# Minibinder variants against a THUMP domain-containing protein

The target is a THUMP domain-containing protein from the Bacteroidota/Chlorobiota group.

Target sequence: MQSQSLFTRMTGKNVLMSFTGPFDTEVLSIFGKNIENSISQNKKLNKTIFKVFIELAQNVSYYSLEKEMTKKGEKAGVGTFIIQDFNDYYYFVLGNPIDERHEAILRDKCSRINSYDRDGLRAYKRELRKLPPGERGTGNIGLVQAALVSRNPLDYTFIEINDSQSFYIVAVKINKD

Starting binder sequence: HLKTDLSFEQRDKVLAFIFVLTELVNQKVIDAARKFHNGEISPDELFERLRGISPSLQYTVDQARKVLERF

Predicted complex (target, then binder):
């Protein structure tokens, strides 16, 4: 089941939201409000979608290899997000450039997250919370939380763009119930 | 030189990259992408079709070509 292609899930005319650029506080606030208040008629579902958006978008903001200074003077990671509306689910897709060191970390993290059932994933989250504050503890919990909240495994891939950089794509399926 | 004997995974990666990079996704873009995904058209034909749809796709096509050349 998980082996369906990213392209097959990404294709369609059902784009609800998309953004390319620096993921600064204003972007997270504007799109977060739209999601929480109006993406669907189900308030509980909207909060689920909001939690996933915030976790994944913050990772772009903090960890994208490409950074930009916005007009308000905030330095933020550059990337893309797309939210699509399918009959039975929403599909969140995010992408940003990364270096080789970060790719190795993400490959390990995404693979481990997808290897756990829900109890294992909750235990993994608890283990990560015990780690000292820093890149490993803070950034890595967001992906675990997105998987927990969505109740689905992560879809992800890495695309080599040059000798030192890859483009990271992560996607999360959120069931409508 | 672009490879024309691409695996399913390679075609999937290139298309995923294209769709993350582009804000323009109309039926012509989708139709070309599905044909490429199914192996019905070559990478060069995909890129030619995308360039013909809109100038806004030029950057996306250029980046996708560079990615594919590294396969």
């Amino acid at each position: 089941m998980q082996s369906q292609s990213l392209f097959t899930r990404m294709t369609g005319k059902n784009v609800l939201m998309s953004f390319t650029g620096p993921f600064d506080t204003e972007v997270l606030s504007i799109f977060g409000k739209n999601i929480e208040n109006s993406i669907s008629q189900n308030k509980k579902l909207n909060k689920t979608i909001f939690k996933v958006f915030i976790e994944l978008a913050q990772n772009v903001s903090y960890y994208s290899l490409e950074k930009e200074m916005t007009k308000k003077g905030e330095k933020a990671g550059v990337g893309t997000f797309i939210i699509q509306d399918f009959n039975d689910y929403y599909y969140f897709v995010l992408g940003n450039p990364i270096d080789e060191r970060h790719e190795a970390i993400l490959r390990d993290k995404c693979s481990r997250i997808n290897s756990y059932d829900r109890d294992g994933l909750r235990a993994y989250k608890r283990e990560l919370r015990k780690l000292p504050p820093g890149e490993r503890g803070t950034g890595n919990i967001g992906l675990v939380q997105a998987a927990l909240v969505s109740r689905n495994p992560l879809d992800y891939t890495f695309i080599e763009i040059n000798d030192s950089q890859s483009f990271y794509i992560v996607a999360v399926k959120i069931n409508k119930d | 030189h672009l490879k024309t004997d691409l695996s399913f995974e390679q075609r999937d990666k290139v298309l995923a990259f294209i769709f993350v990079l582009t804000e323009l996704v109309n039926q012509k873009v989708i139709d070309a992408a599905r044909k490429f995904h199914n192996g019905e058209i070559s990478p060069d034909e995909l890129f030619e079709r995308l360039r013909g749809i809109s100038p806004s796709l030029q950057y996306t096509v250029d980046q996708a070509r560079k990615v594919l050349e590294r396969f």

All structures and outcomes here are computed predictions, with no laboratory measurement behind them.

## Step 1: L15Y

L15Y puts tyrosine in the binder's first helix, where leucine rests against target F7. The calculation strongly disfavors it, so the start remains the working design. The variant cannot be placed reliably on the target; the larger ring probably lacks room beside target F7.

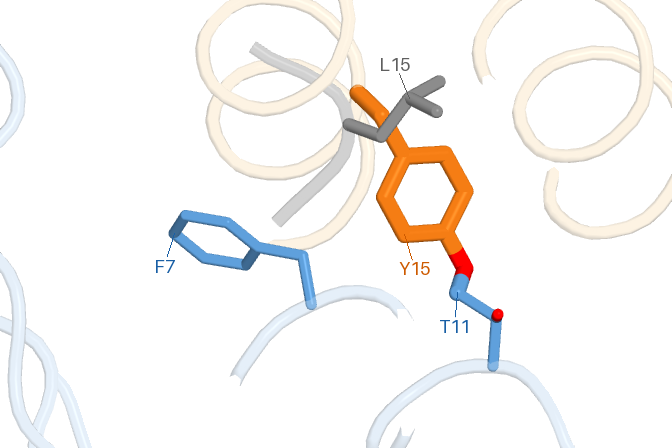
L15Y is shown with target F7 and T11, with the old side chain gray, the new one orange and target residues blue. Only one of the repeated predictions is pictured each time, with dashes for its possible hydrogen bonds; the discussion ignores those that don't recur across predictions.

## Step 2: L15A/F17L/V25Q

Before these edits, binder L15 touches target F7, binder F17 lies against target I159, I161 and F167, and binder loop residue V25 grazes target G12. The combination is expected to enhance affinity and becomes the working design.

Binder A15 still reaches target F7, L17 keeps target I159 and F167, and Q25 meets target V15. Binder K13, A16 and F19 gain contacts with target I159, F7 and T11, respectively. Smaller side chains may let helix 1 settle closer, though no single edit can be credited.

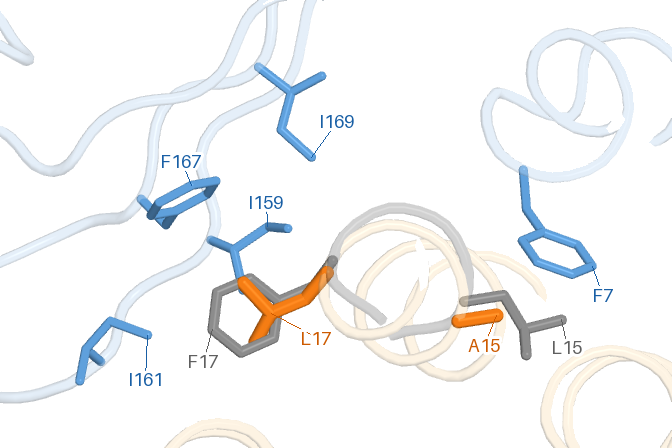
F17L and L15A are shown with target F7, I159, I161, F167 and I169.

## Step 3: K3R/A16P

This pair changes binder K3, a loop residue with no lasting target contact, and A16, which touches target F7. Predicted affinity falls sharply, and neither edit is kept. No dependable binding arrangement emerges. Proline is the likelier cause, since it lacks the backbone NH needed for regular hydrogen bonding in helix 1.

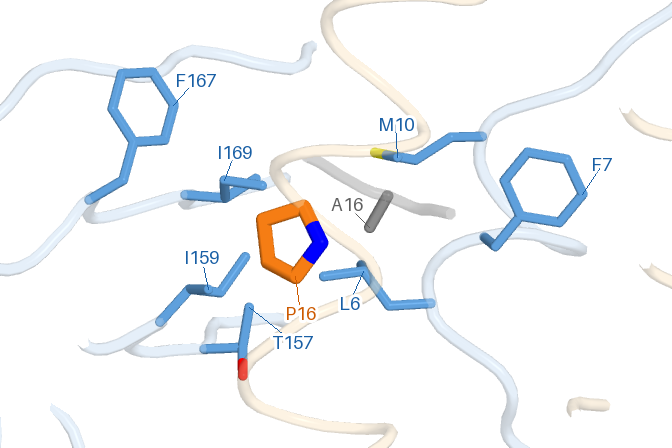
A16P is laid onto the earlier design's pose beside target L6, F7, M10, T157, I159, F167 and I169.

## Step 4: L17T/F19V

Binder L17 sits against target I159 and F167, while binder F19 spans target F7, M10, T11 and I82. Replacing them with threonine and valine is heavily disfavored by the calculation, and the working design stands. The new contacts are uncertain. Both replacements are smaller and beta-branched, so they may cover less hydrophobic surface and also weaken the helix.

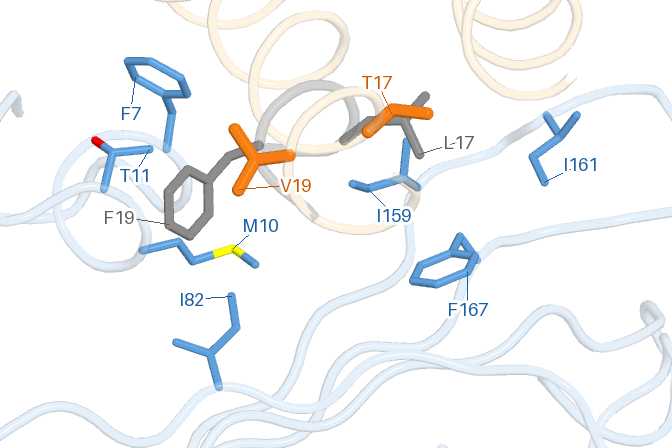
F19V and L17T appear with target F7, M10, T11, I82, I159, I161 and F167.

## Step 5: K13L/A16S

Leucine replaces binder K13, which hydrogen-bonds to the backbone of target F158 and leans on target I159, and serine replaces binder A16 beside target F7. The pair is expected to reduce affinity greatly and is dropped. The binder's placement becomes unreliable. Losing the lysine's hydrogen bond could explain this, as could a hydroxyl in nonpolar surroundings.

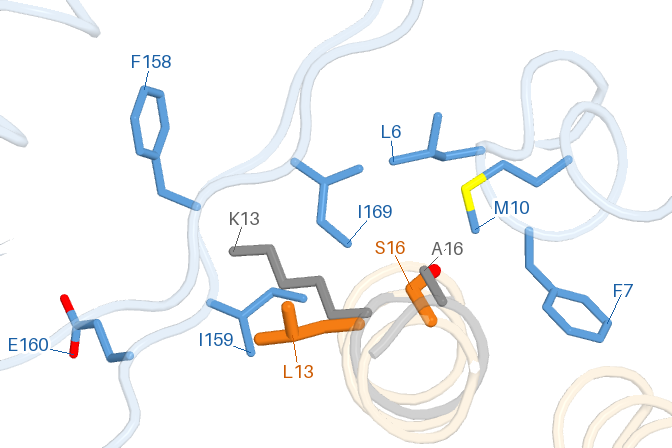
A16S and K13L are laid onto the earlier design's pose with target L6, F7, M10, F158, I159, E160 and I169.

## Step 6: H37S

In helix 2, binder H37 hydrogen-bonds to target S5 and touches target F7. The calculation is about indifferent to serine here, so the working design keeps histidine.

Binder S37 only brushes target F7, while binder E23 gains hydrogen bonds to target T20 and binder R70 reaches target I161. These gains may offset the loss, or the histidine may contribute little.

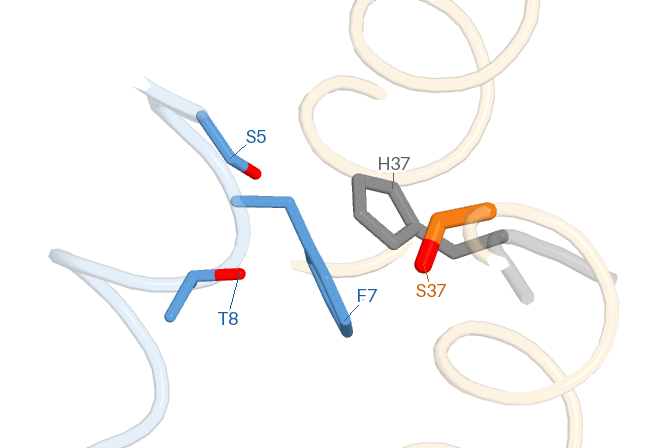
H37S is shown beside target S5, F7 and T8.

## Step 7: A16P/V20I/I30K

These edits affect binder A16 at target F7, binder V20 among target M10, T80, F167 and I169, and binder I30 at target T11. A large loss of affinity is predicted, and all three are discarded. No trustworthy complex results. Proline may again distort helix 1, which leaves the effects of the isoleucine and lysine unknown.

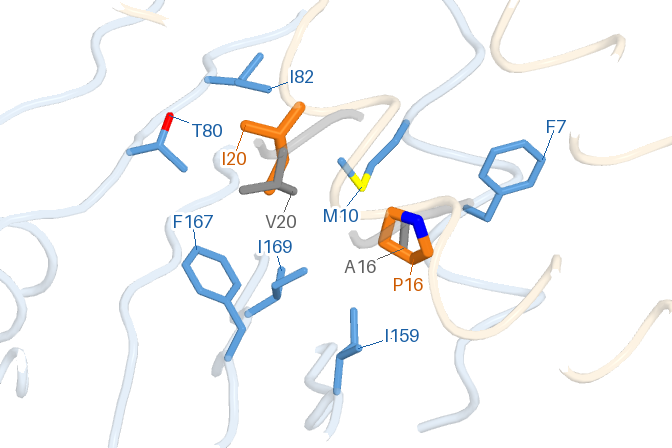
V20I and A16P appear with target F7, M10, T80, I82, I159, F167 and I169.

## Step 8: A16L/L17R/L21I

All three edits fall in helix 1, where A16 touches target F7, L17 touches target I159 and F167, and L21 also meets target F167. The set is strongly disfavored by the calculation and is not carried forward. Its contacts cannot be assigned. Leucine may crowd position 16, and arginine brings charge to a hydrophobic patch on the target's strands.

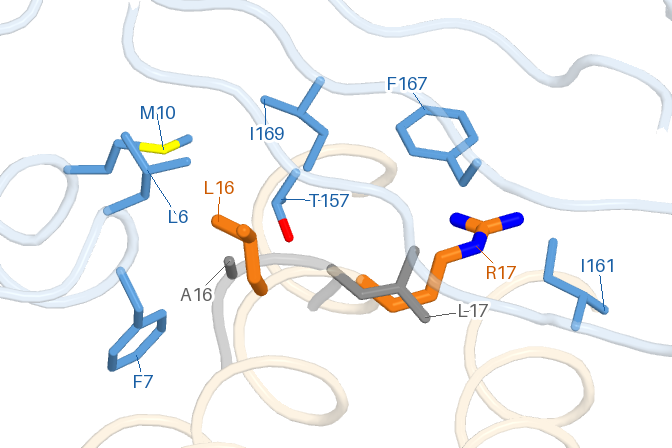
A16L and L17R are shown with target L6, F7, M10, T157, I161, F167 and I169.

## Step 9: F8N/F19E/Q63E

Of the binder residues replaced here, F8 rests on target S5, F19 covers target F7, M10, T11 and I82, and Q63 skims target I161. The edits are expected to reduce affinity by a wide margin, leaving the working design unchanged. The variant has no well-defined position on the target. Burying a carboxylate in place of the F19 ring is a plausible cause, though the other edits may contribute.

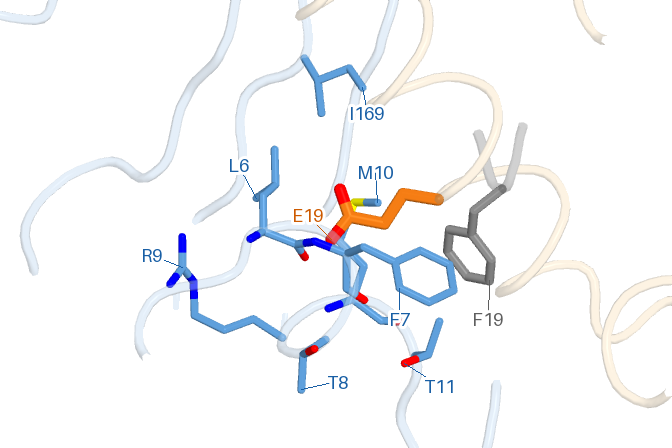
F19E is laid onto the earlier design's pose among target L6, F7, T8, R9, M10, T11 and I169.

## Step 10: H37Y/R70Y

Tyrosines replace binder H37, which contacts target S5 and F7, and binder R70 in helix 4, which lies along target E160 and N162 and forms salt bridges with target E160 and D163. The calculation strongly favors the pair, and both edits enter the working design.

Binder Y37 preserves the hydrogen bond to target S5 and the contact with target F7. Binder Y70 lies across target E160, I161, N162 and D163, hydrogen-bonding to the last. Binder E23 gains hydrogen bonds to target S18 and the backbone of target F19. Meanwhile, binder A16, L17 and F19 lose contact with target F7, I159 and I82, respectively. Broad aromatic packing may be worth more than exposed salt bridges, but neither tyrosine is tested alone.

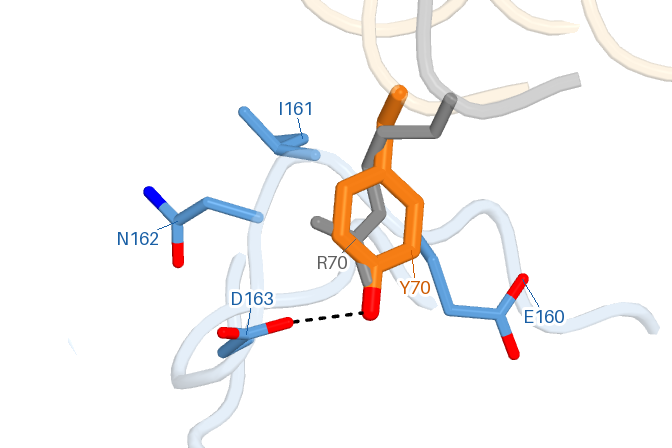
R70Y is shown with target E160, I161, N162 and D163.

## Step 11: V20Q/V67Y

This step replaces two binder valines: V20, nestled among target M10, T80, F167 and I169, and V67, against target I159 and I161. Expected affinity drops steeply, so both valines stay. No reliable interface is obtained. Glutamine probably suits the largely nonpolar site poorly, and tyrosine may be too bulky at position 67.

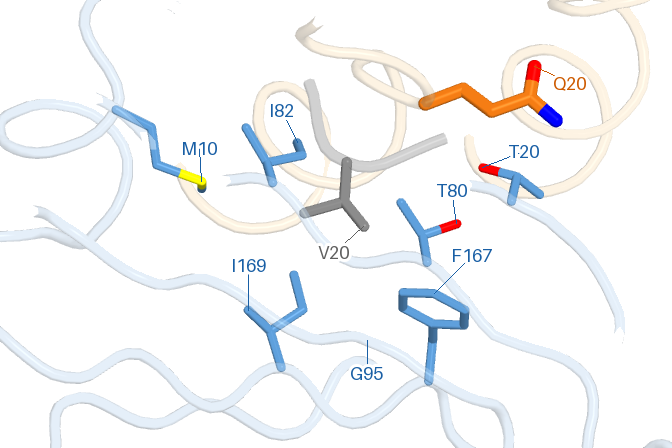
V20Q is laid onto the earlier design's pose with target M10, T20, T80, I82, G95, F167 and I169.

## Step 12: L17G/R34H

Glycine replaces binder L17, now touching target F167, and histidine replaces binder R34, which flanks target F7. The pair is heavily disfavored by the calculation and is set aside. The bound arrangement is unresolved. Glycine removes a hydrophobic side chain and may loosen helix 1, while histidine may not reproduce the packing of arginine's long chain.

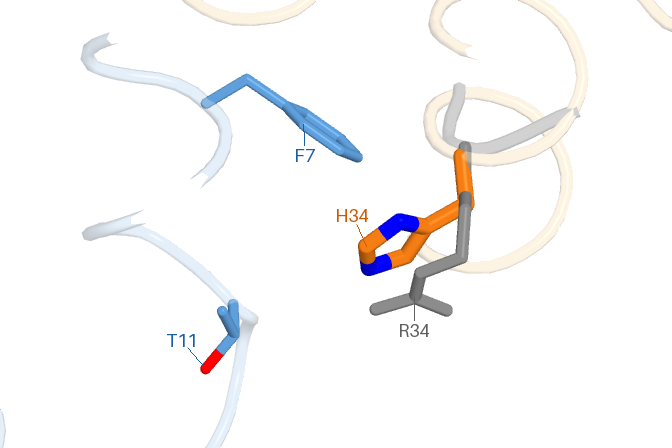
R34H is laid onto the earlier design's pose beside target F7 and T11.

## Step 13: L24G

L24G removes a side chain from the loop after binder helix 1, where leucine contacts target V15, I82 and Q84. The edit is favored by the calculation and joins the working design.

Binder G24 only grazes target V15 and I82, but binder A16, F19 and Q25 regain contact with target F7, I82 and V15, respectively. Less bulk or a more flexible turn may let the neighbors seat better, outweighing the leucine's own contacts.

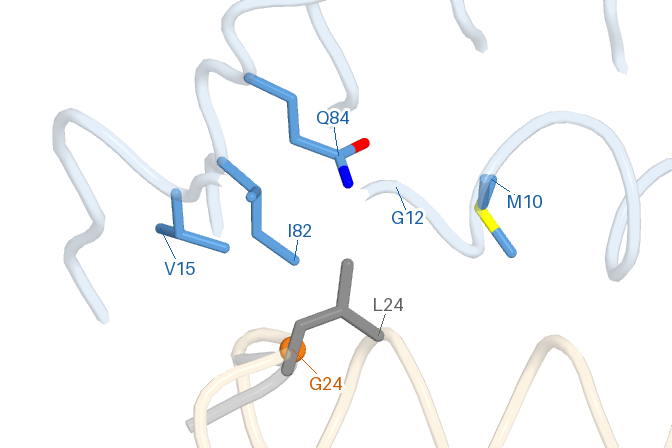
L24G appears with target M10, G12, V15, I82 and Q84.

## Step 14: F19P/V67A

Proline replaces binder F19 at target F7, M10, T11 and I82, and alanine replaces binder V67 at target I159 and I161. Together they are expected to reduce affinity severely, and neither is retained. The variant cannot be positioned with confidence. Both edits remove hydrophobic surface, and proline probably disrupts helix 1 as well.

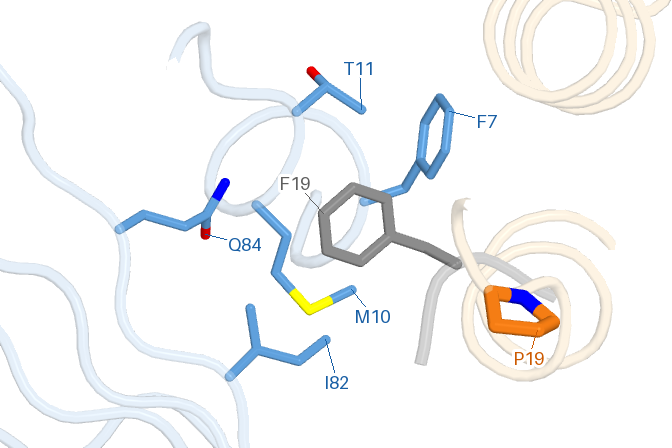
F19P is laid onto the earlier design's pose with target F7, M10, T11, I82 and Q84.

## Step 15: L17E/F19Q

Polar side chains replace binder L17, next to target F167, and binder F19, next to target F7, M10, T11 and I82. The calculation strongly disfavors the change, and the working design holds. No credible contacts can be read. The likely cost is lost hydrophobic packing, consistent with the other variants that remove F19 or make position 17 polar.

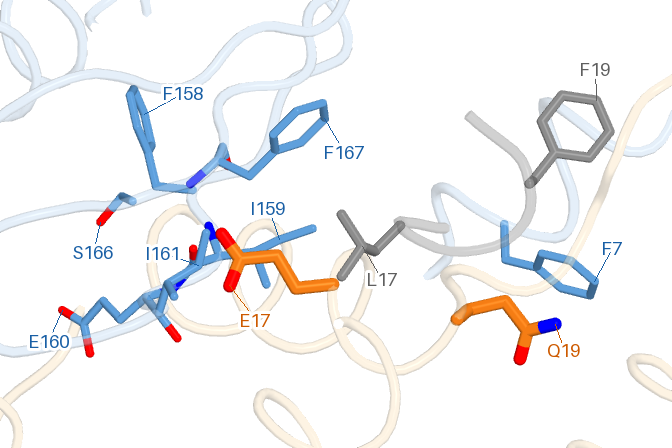
F19Q and L17E are shown with target F7, F158, I159, E160, I161, S166 and F167.

## Step 16: A16S

A16S adds a hydroxyl to the binder alanine that touches target F7. Predicted affinity is essentially unchanged, and alanine stays.

Binder S16 hydrogen-bonds to the backbone of target F7, while binder Q25 loses its contact with target V15. A small polar residue seems acceptable when its hydroxyl finds a partner. This points to K13L as the likelier problem in step 5, although the working design has changed since then.

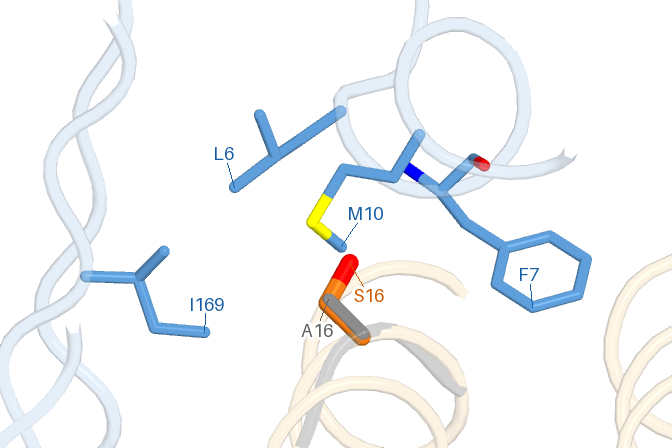
A16S is shown beside target L6, F7, M10 and I169.

## The resulting design: L15A/F17L/L24G/V25Q/H37Y/R70Y

The best design overall carries the edits of steps 2, 10 and 13. The calculation favors it strongly over the start and predicts its interface with confidence.

Final binder sequence: HLKTDLSFEQRDKVAALIFVLTEGQNQKVIDAARKFYNGEISPDELFERLRGISPSLQYTVDQARKVLEYF

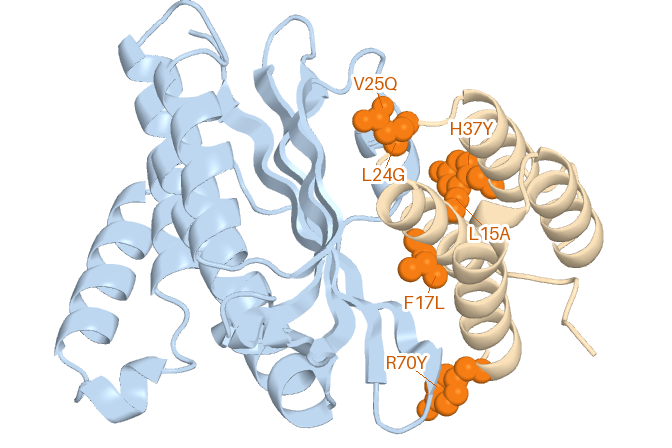
The whole final complex shows the target in pale blue and the binder in pale orange, with side chains that differ from the start as orange spheres.

## What this target wants from a binder

The predictions favor a hydrophobic face on binder helix 1. Its center is an aromatic F19 against target F7, M10, T11 and I82, and a compact V20 against target M10, T80, F167 and I169, with binder L17 and L21 covering target F167. Small residues suit the space beside target F7: alanine at binder position 15, and alanine or serine at 16. Binder A33, R34 and Y37 surround the same ring, although serine at 37 does about as well as histidine.

Around this core, the favored design makes hydrogen bonds from binder D12 to the backbone of target L6 and F7, from K13 to the backbone of target F158, and from E23 and Q25 to target S18. Glycine is preferred to leucine at loop position 24. On helix 4, V67 covers target I159 and I161, and Y70, favored together with Y37, spans target E160 to D163.

The predictions argue against tyrosine at binder position 15. They also disfavor variants with proline in helix 1, leucine at 13 or 16, glycine or polar residues at 17, any tested replacement of F19, or glutamine at 20. These latter warnings come from combined edits, so each is less certain on its own.